Student: The target is the flagellar protein FliJ from a gammaproteobacterium: MKKKSARLAPVKKLAENKEKSATEEMVVARNSHQGHEHKLGDLVRYRVEYIEQFHSRAKSGMQSSQLQQYKQFISQLDVAIQQQQQIVSDASQVLDKSQNHWREKHSHKKAISRVVNRFKKQENSSEEKKQQADLDEHNTQKHNQKNHSR

The starting nanobody, numbered sequentially, is: QVQLVESGGGVVQPGRSLRLSCAASGSNFLLLQMGWYRQAPGKQRELVASIEGVWGDTNYADSVKGRFTISRDNSKNTMYLQMNSLKPEDTAVYYCYAKAFNLGSPNDGSEKKYWGQGTQVTVSS

Predicted starting complex, target first:
């Protein structure tokens, strides 16, 4: 007959595995979000670089064809930035959901662990009481043997 | 993702001309900074000419200045290399090259480099 704590071992293991899977999912979502943020930052820096190039060339004189190509380039880059901003927002939502999923699995694992630990504490206390009672009985029997020896 | 397809290579006599074309697809052409490299047998690949996408600035290797002209037609998504007064020393495989900020890859914000398959130019008698 297995102890109550041992009978919960499969349930605890399942909860641990679900928490581990949620952790892996969260790491993937975090890395994806960070990658998307990095790309957005690079697009913005690229835009700044071309604005600075525009100002420098304007001081030296600029052909109208160059001005039109610059306007087209900035327009295309702004569209890409707006698109990347949405991608970052979507990835942030995925990350938020994965963090909430992890919290749910972590709380479930902790609840099971508390139940298992409570059973183990009860089982250990009962064993300690039995061991003390056995020691007390042994000492009483040893004391009685001496007295009758006589 | 950018694809580059060269054309226009061939065998010609010294002093003649060839025009190479490089058609680009799969990206916003204006965002591409493009150029031509060449690799002669037994030599390392070298820059021949480059053209900046937004400003149109050009750069040429000393060995081709005054003979080669790089250009681009943004309406056709095509870059050209007009090669005049060809010499046997110009014999090489010519590669179209493009550098683009990678707008389509979620994990990489760095510039990407793209190469065509190459087209053979042979200048001989």
């Amino acid at each position: 007959m297995k102890k109550k704590s041992a009978r919960l071992a499969p349930v605890k293991k399942l909860a641990e595995n679900k928490e581990k899977s949620a952790t892996e999912e969260m790491v993937v979502a975090r890395n994806s979000h960070q990658g998307h943020e990095h790309k957005l930052g690079d697009l913005v820096r690229y835009r700044v670089e071309y604005i600075e190039q525009f100002h420098s060339r304007a001081k030296s004189g600029m052909q109208s064809s160059q001005l039109q190509q610059y306007k087209q380039f900035i327009s295309q880059l702004d569209v890409a930035i707006q698109q990347q901003q949405q991608i970052v927002s979507d990835a942030s939502q995925v990350l938020d959901k994965s963090q909430n999923h992890w919290r749910e699995k972590h709380s479930h694992k902790k609840a099971i662990s508390r139940v298992v630990n409570r059973f183990k504490k009860q089982e250990n206390s009962s064993e300690e009481k039995k061991q003390q009672a056995d020691l007390d009985e042994h000492n009483t029997q040893k004391h009685n043997q001496k007295n009758h020896s006589r | 993702q950018v694809q580059l397809v060269e054309s226009g290579g061939g065998v010609v006599q010294p002093g003649r001309s060839l025009r190479l074309s490089c058609a680009a697809s799969g990206s916003n052409f204006l965002l591409l900074q493009m150029g031509w490299y060449r690799q002669a047998p037994g030599k390392q690949r070298e820059l021949v000419a480059s053209i900046e996408g937004v400003w149109g600035d050009t750069n040429y290797a000393d060995s081709v200045k005054g003979r080669f002209t790089i250009s681009r037609d943004n309406s056709k998504n095509t870059m050209y290399l007009q090669m005049n007064s060809l010499k046997p020393e110009d014999t090489a495989v010519y590669y179209c090259y493009a550098k683009a900020f990678n707008l389509g890859s979620p994990n990489d914000g760095s510039e990407k480099k793209y190469w065509g398959q190459g087209t053979q130019v042979t200048v001989s008698s």

All structures and binding effects here are computed, and none is measured.

Does G53Y/V54L/N102Q/P106S bring about stronger binding than the starting design?

Tutor: No, predicted binding weakens greatly, and no reliable pose emerges. The binder's V54 originally rests against target Y50, Y70 and F73, with G53 grazing Q69, while N102 and P106 make backbone hydrogen bonds to target K39 and H36. Either patch could be disturbed.

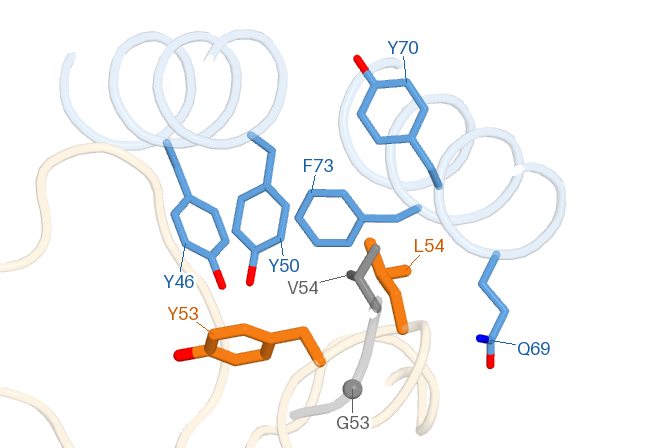
V54L and G53Y overlaid on the parent pose near target Y50, Q69, Y70 and F73, with old side chains gray, new ones orange and target residues blue. Each close-up shows one of several predicted models, with close polar atoms joined by dashes; the description keeps to bonds found in a majority of the models.

Student: Does V54F make this binder stickier?

Tutor: No, it is predicted to be much less sticky, with no dependable pose. The space among the target's three aromatic rings may be too tight for a fourth.

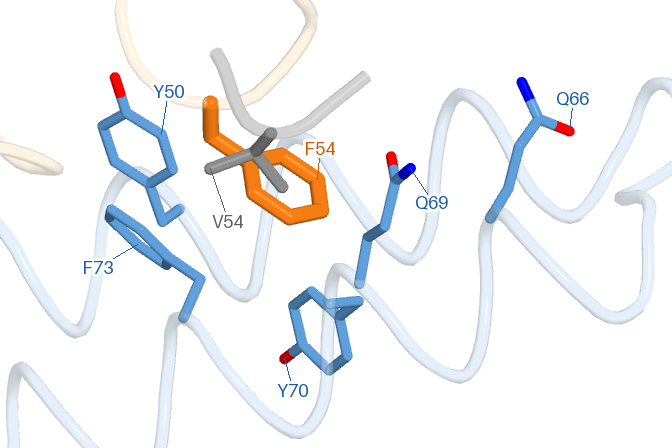
V54F beside target Y50, Y70 and F73.

Student: Would swapping the parent sequence for P106N improve our hit?

Tutor: No, it's a predicted setback, and the placement becomes uncertain. Proline lies against target H36 and stiffens CDR3, and asparagine may sacrifice both benefits.

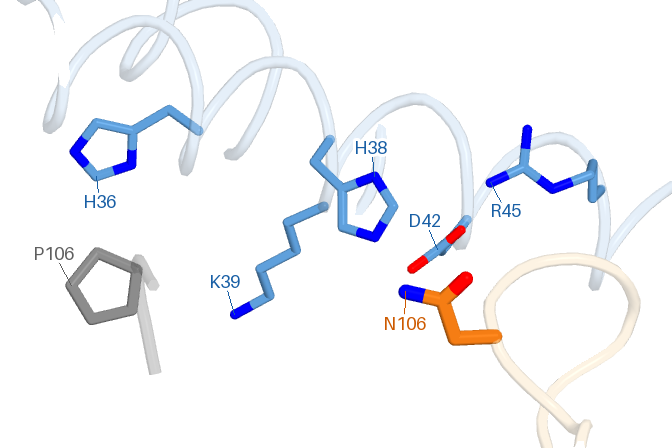
P106N overlaid on the parent pose near target H36 and K39.

Student: Is V54T positive, negative or null for affinity?

Tutor: Strongly negative, the predictions say, with no convincing pose. Threonine is about valine's size, so the likely trouble is putting a hydroxyl where a methyl meets the target's aromatic rings.

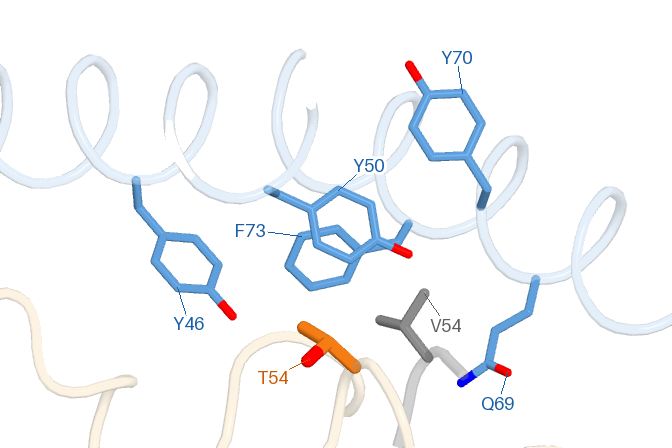
V54T beside target Y50, Y70 and F73.

Student: How does W55N change affinity?

Tutor: It is expected to lower it sharply, leaving no trustworthy pose. This CDR2 tryptophan touches target Y50, Q53, F54, R57, M62 and Y70, and hydrogen-bonds to Q53. Small, polar asparagine probably cannot cover that surface.

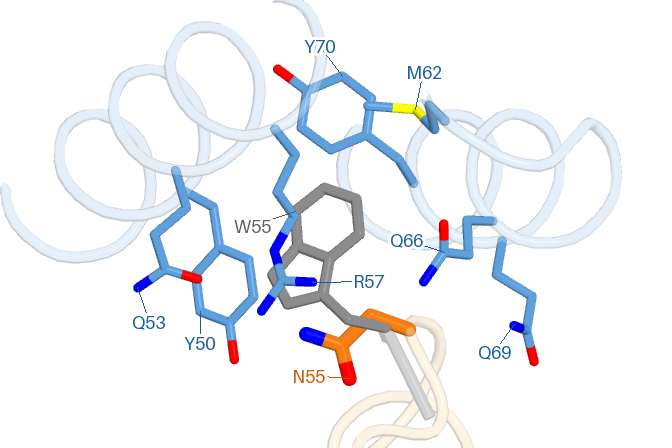
W55N overlaid on the parent pose near target Q53, R57, M62 and Y70.

Student: Does D57N strengthen binding?

Tutor: No, modelled binding weakens and the pose is unsettled. The binder's D57 forms a salt bridge with the target's R57. Asparagine keeps the shape but removes the charge, suggesting that the charge matters.

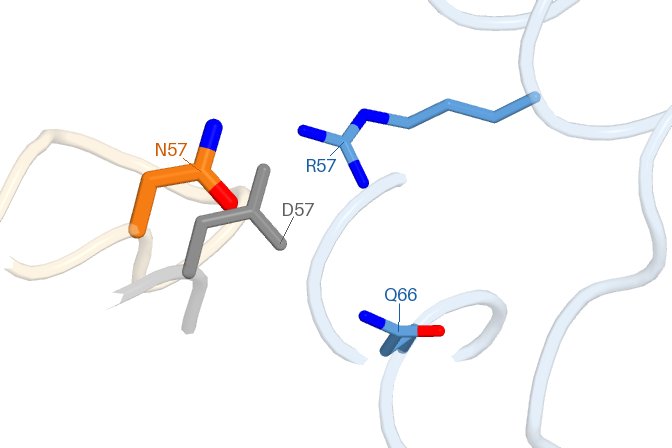
D57N near target R57 and Q66.

Student: Does W55F make the binder stickier?

Tutor: No, far less sticky by prediction, and without a reliable pose. Phenylalanine is still aromatic, but it is smaller and cannot donate the hydrogen bond to target Q53, which may matter in this setting.

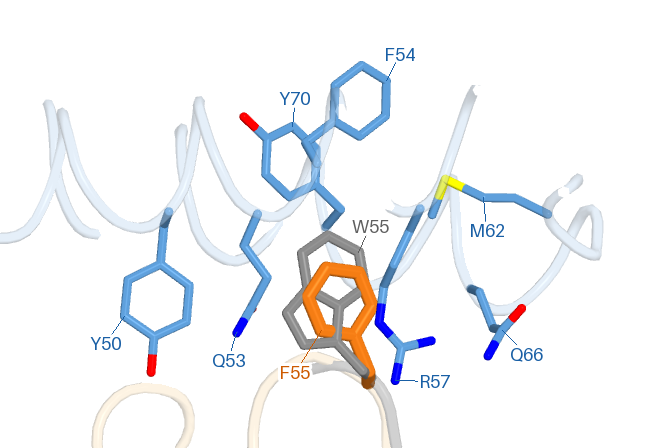
W55F among target Y50, Q53, F54, M62 and Y70.

Student: Would switching to L30N/V54A/W55F/S105T improve our hit?

Tutor: Yes, it's a large predicted improvement, and this variant becomes the parent sequence. Binder residue 30 moves from target Q69 and Q72 to Q76, which the binder's N28 now hydrogen-bonds. A54 still touches target Y50 and F73 and gains a backbone-to-backbone hydrogen bond with Y70. F55 keeps most of tryptophan's packing without its hydrogen bonds, and T105 adds a side-chain bond to target K39.

Elsewhere, binder G53 bonds to Q69 and F101 reaches L77, while binder E52 and N74 lose their bonds to Y50 and Q69. Since W55F does badly alone, context matters. Perhaps the smaller A54 lets CDR2 settle differently, but no single replacement can be credited.

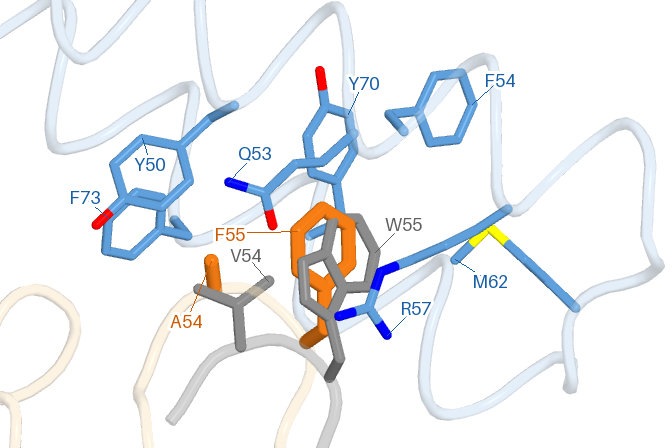
W55F and V54A among target Y50, F54, M62, Y70 and F73.

Student: How would you rate D57L for affinity?

Tutor: Very negative in the prediction, with no credible pose. Like asparagine, leucine cannot form the salt bridge to target R57, and it puts a greasy group beside that charge.

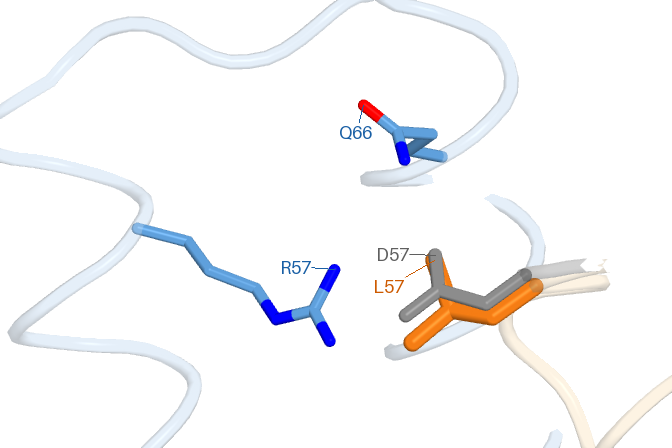
D57L overlaid on the parent pose near target R57 and Q66.

Student: How does G53N/F55Y/N107Y/S110R change affinity?

Tutor: Computed affinity drops steeply, and no pose is dependable. The variant enlarges G53 beside target Q69, adds a hydroxyl to F55, bulks up the lightly engaged N107 and replaces S110, which hydrogen-bonds to target D42. Their effects cannot be separated.

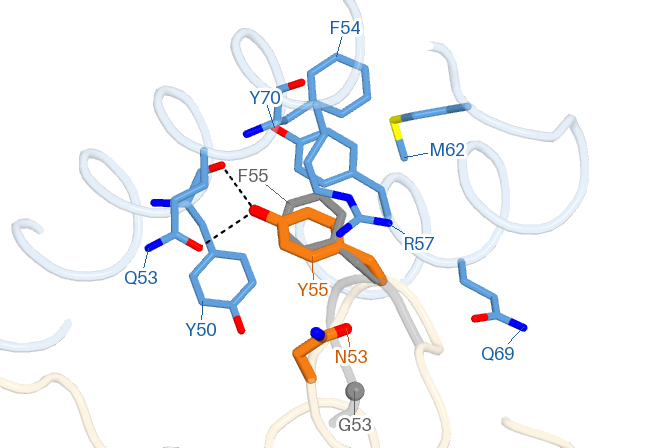
F55Y and G53N near target F54, M62, Q69 and Y70.

Student: Does F55M/L103F/P106R/E111A give stronger binding?

Tutor: No, predicted binding is much weaker, with no clear placement. All four original residues lie against the target: F55 in its partly aromatic patch, L103 on L43 and A80, P106 on S32, G35 and H36, and E111 on Y46. Reshaping any of them could spoil the fit.

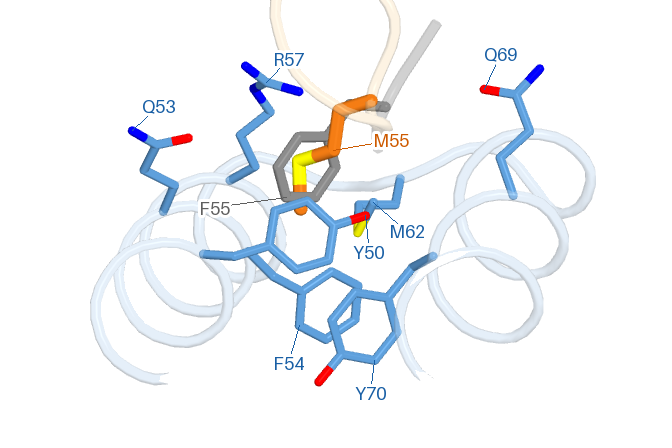
F55M among target F54, R57, M62 and Y70.

Student: Is the binder stickier with N30L/G53I/F55Y/E111V?

Tutor: No, it is expected to be far less sticky, and its pose is unresolved. The binder's N30 and E111 touch target Q76 and Y46 in the parent. This variant again alters G53 and introduces Y55, so both are suspects.

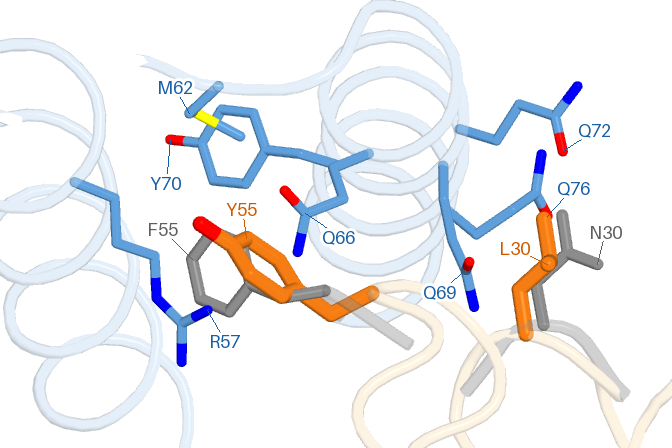
F55Y and N30L overlaid on the parent pose near target M62, Y70, Q72 and Q76.

Student: Would adopting G53L improve our hit?

Tutor: No, it's a major predicted setback, with no reliable pose. The glycine's backbone hydrogen-bonds to target Q69. A side chain may crowd that approach or restrict the loop's bend, which fits every variant at this position.

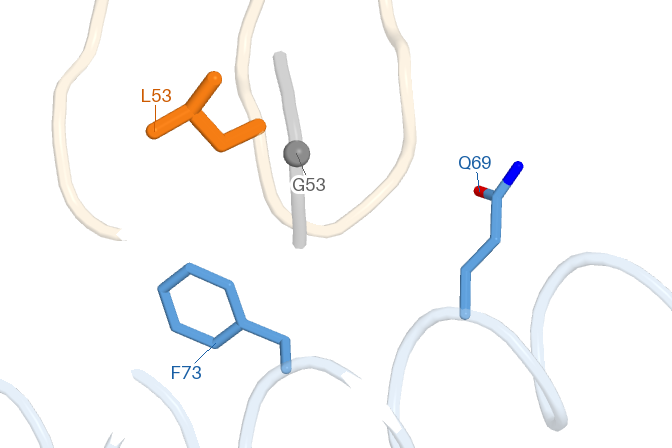
G53L near target Q69 and F73.

Student: Is D108G positive, negative or null for affinity?

Tutor: Positive, by prediction, and it joins the parent sequence. The binder's D108 gives up a salt bridge with target K39, which glycine only brushes. The T105 side chain and G109 backbone also lose bonds to K39, while the N107 backbone gains one and framework N74 bonds to target Q72. Glycine may let CDR3 settle more comfortably, though the contacts alone don't explain the gain.

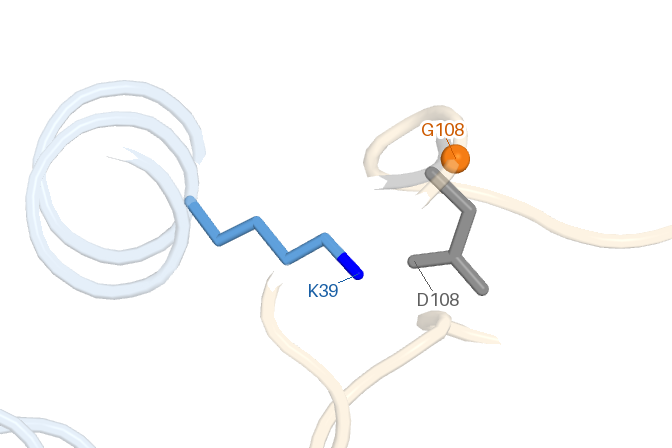
D108G beside target K39.

Student: What does L31R/F55L/F101Y/G108W do to affinity?

Tutor: It lowers predicted affinity greatly, leaving no convincing pose. The binder's L31 sits on target F73, Q76 and L77, and F101 on L43, Y46 and L77. Adding charge or a hydroxyl to these largely nonpolar contacts may be costly, as may losing the F55 ring or the flexibility of G108.

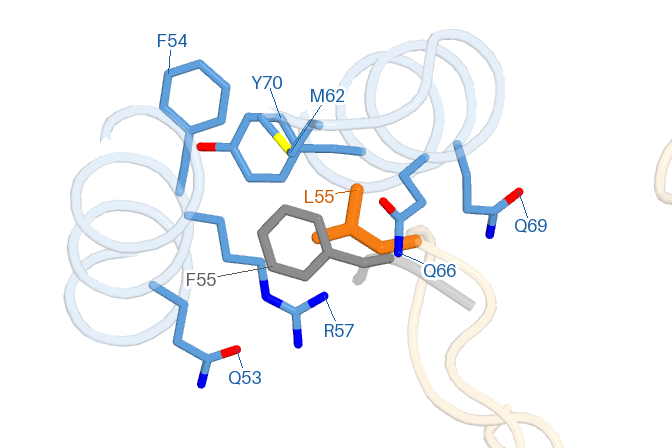
F55L overlaid on the parent pose near target F54, M62 and Y70.

Student: Does N28G/N30L/P106S/N107D bring about stronger binding?

Tutor: No, modelled binding weakens greatly. G28 loses the hydrogen bond to target Q76, although L30 touches Q72 and Q76. S106 only skims H36, where proline covers three target residues, and D107 loses the backbone bond to K39. Binder F101 and E111 also lose contact with L77 and Y46. The loss plausibly reflects loosening in both CDR1 and CDR3.

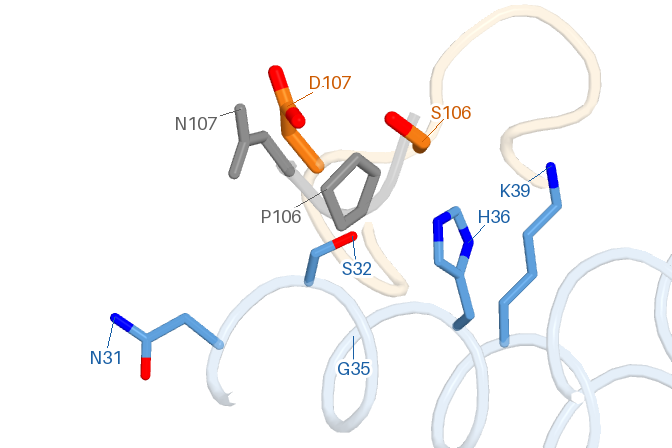
P106S and N107D near target S32, G35, H36 and K39.

Student: Which design comes out best, and what does this target want?

Tutor: The best carries L30N/V54A/W55F/S105T/D108G and is predicted to bind far better than the start: QVQLVESGGGVVQPGRSLRLSCAASGSNFNLLQMGWYRQAPGKQRELVASIEGAFGDTNYADSVKGRFTISRDNSKNTMYLQMNSLKPEDTAVYYCYAKAFNLGTPNGGSEKKYWGQGTQVTVSS

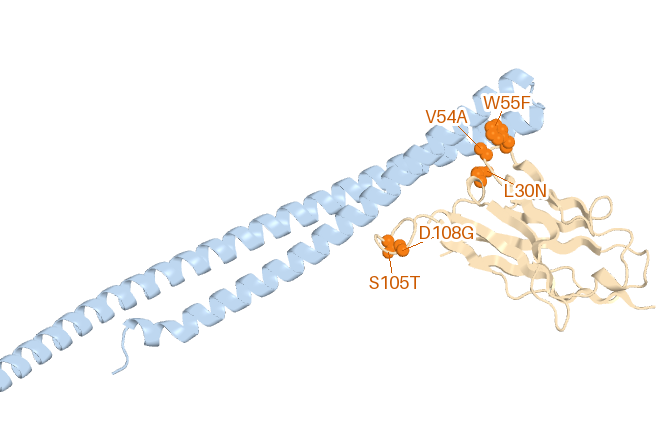
The final complex, with the target pale blue, the binder pale orange and side chains that differ from the start as orange spheres.

The predictions favor a compact CDR2: glycine at 53, a small nonpolar residue at 54 against target Y50 and F73, and an aromatic ring at 55 against target F54, M62 and Y70. Phenylalanine serves there alongside A54 and its companion replacements, but not as a lone change. Position 57 needs a negative charge for the target's R57.

Less directly tested, the favored design places binder N28 and N30 at target Q76, with nonpolar L31, F101 and L103 covering target F73, L77, Y46 and L43. CDR3 does best with proline at 106 against H36 and glycine at 108, holding target K39 through backbone hydrogen bonds while S110 bonds to D42.

The predictions argue against bulk at 53, larger or polar residues at 54, a small polar residue at 55, neutralizing 57 and replacing P106. They also favor judging each salt bridge in its setting, since the one at 57 appears to matter while the one at 108 is dispensable.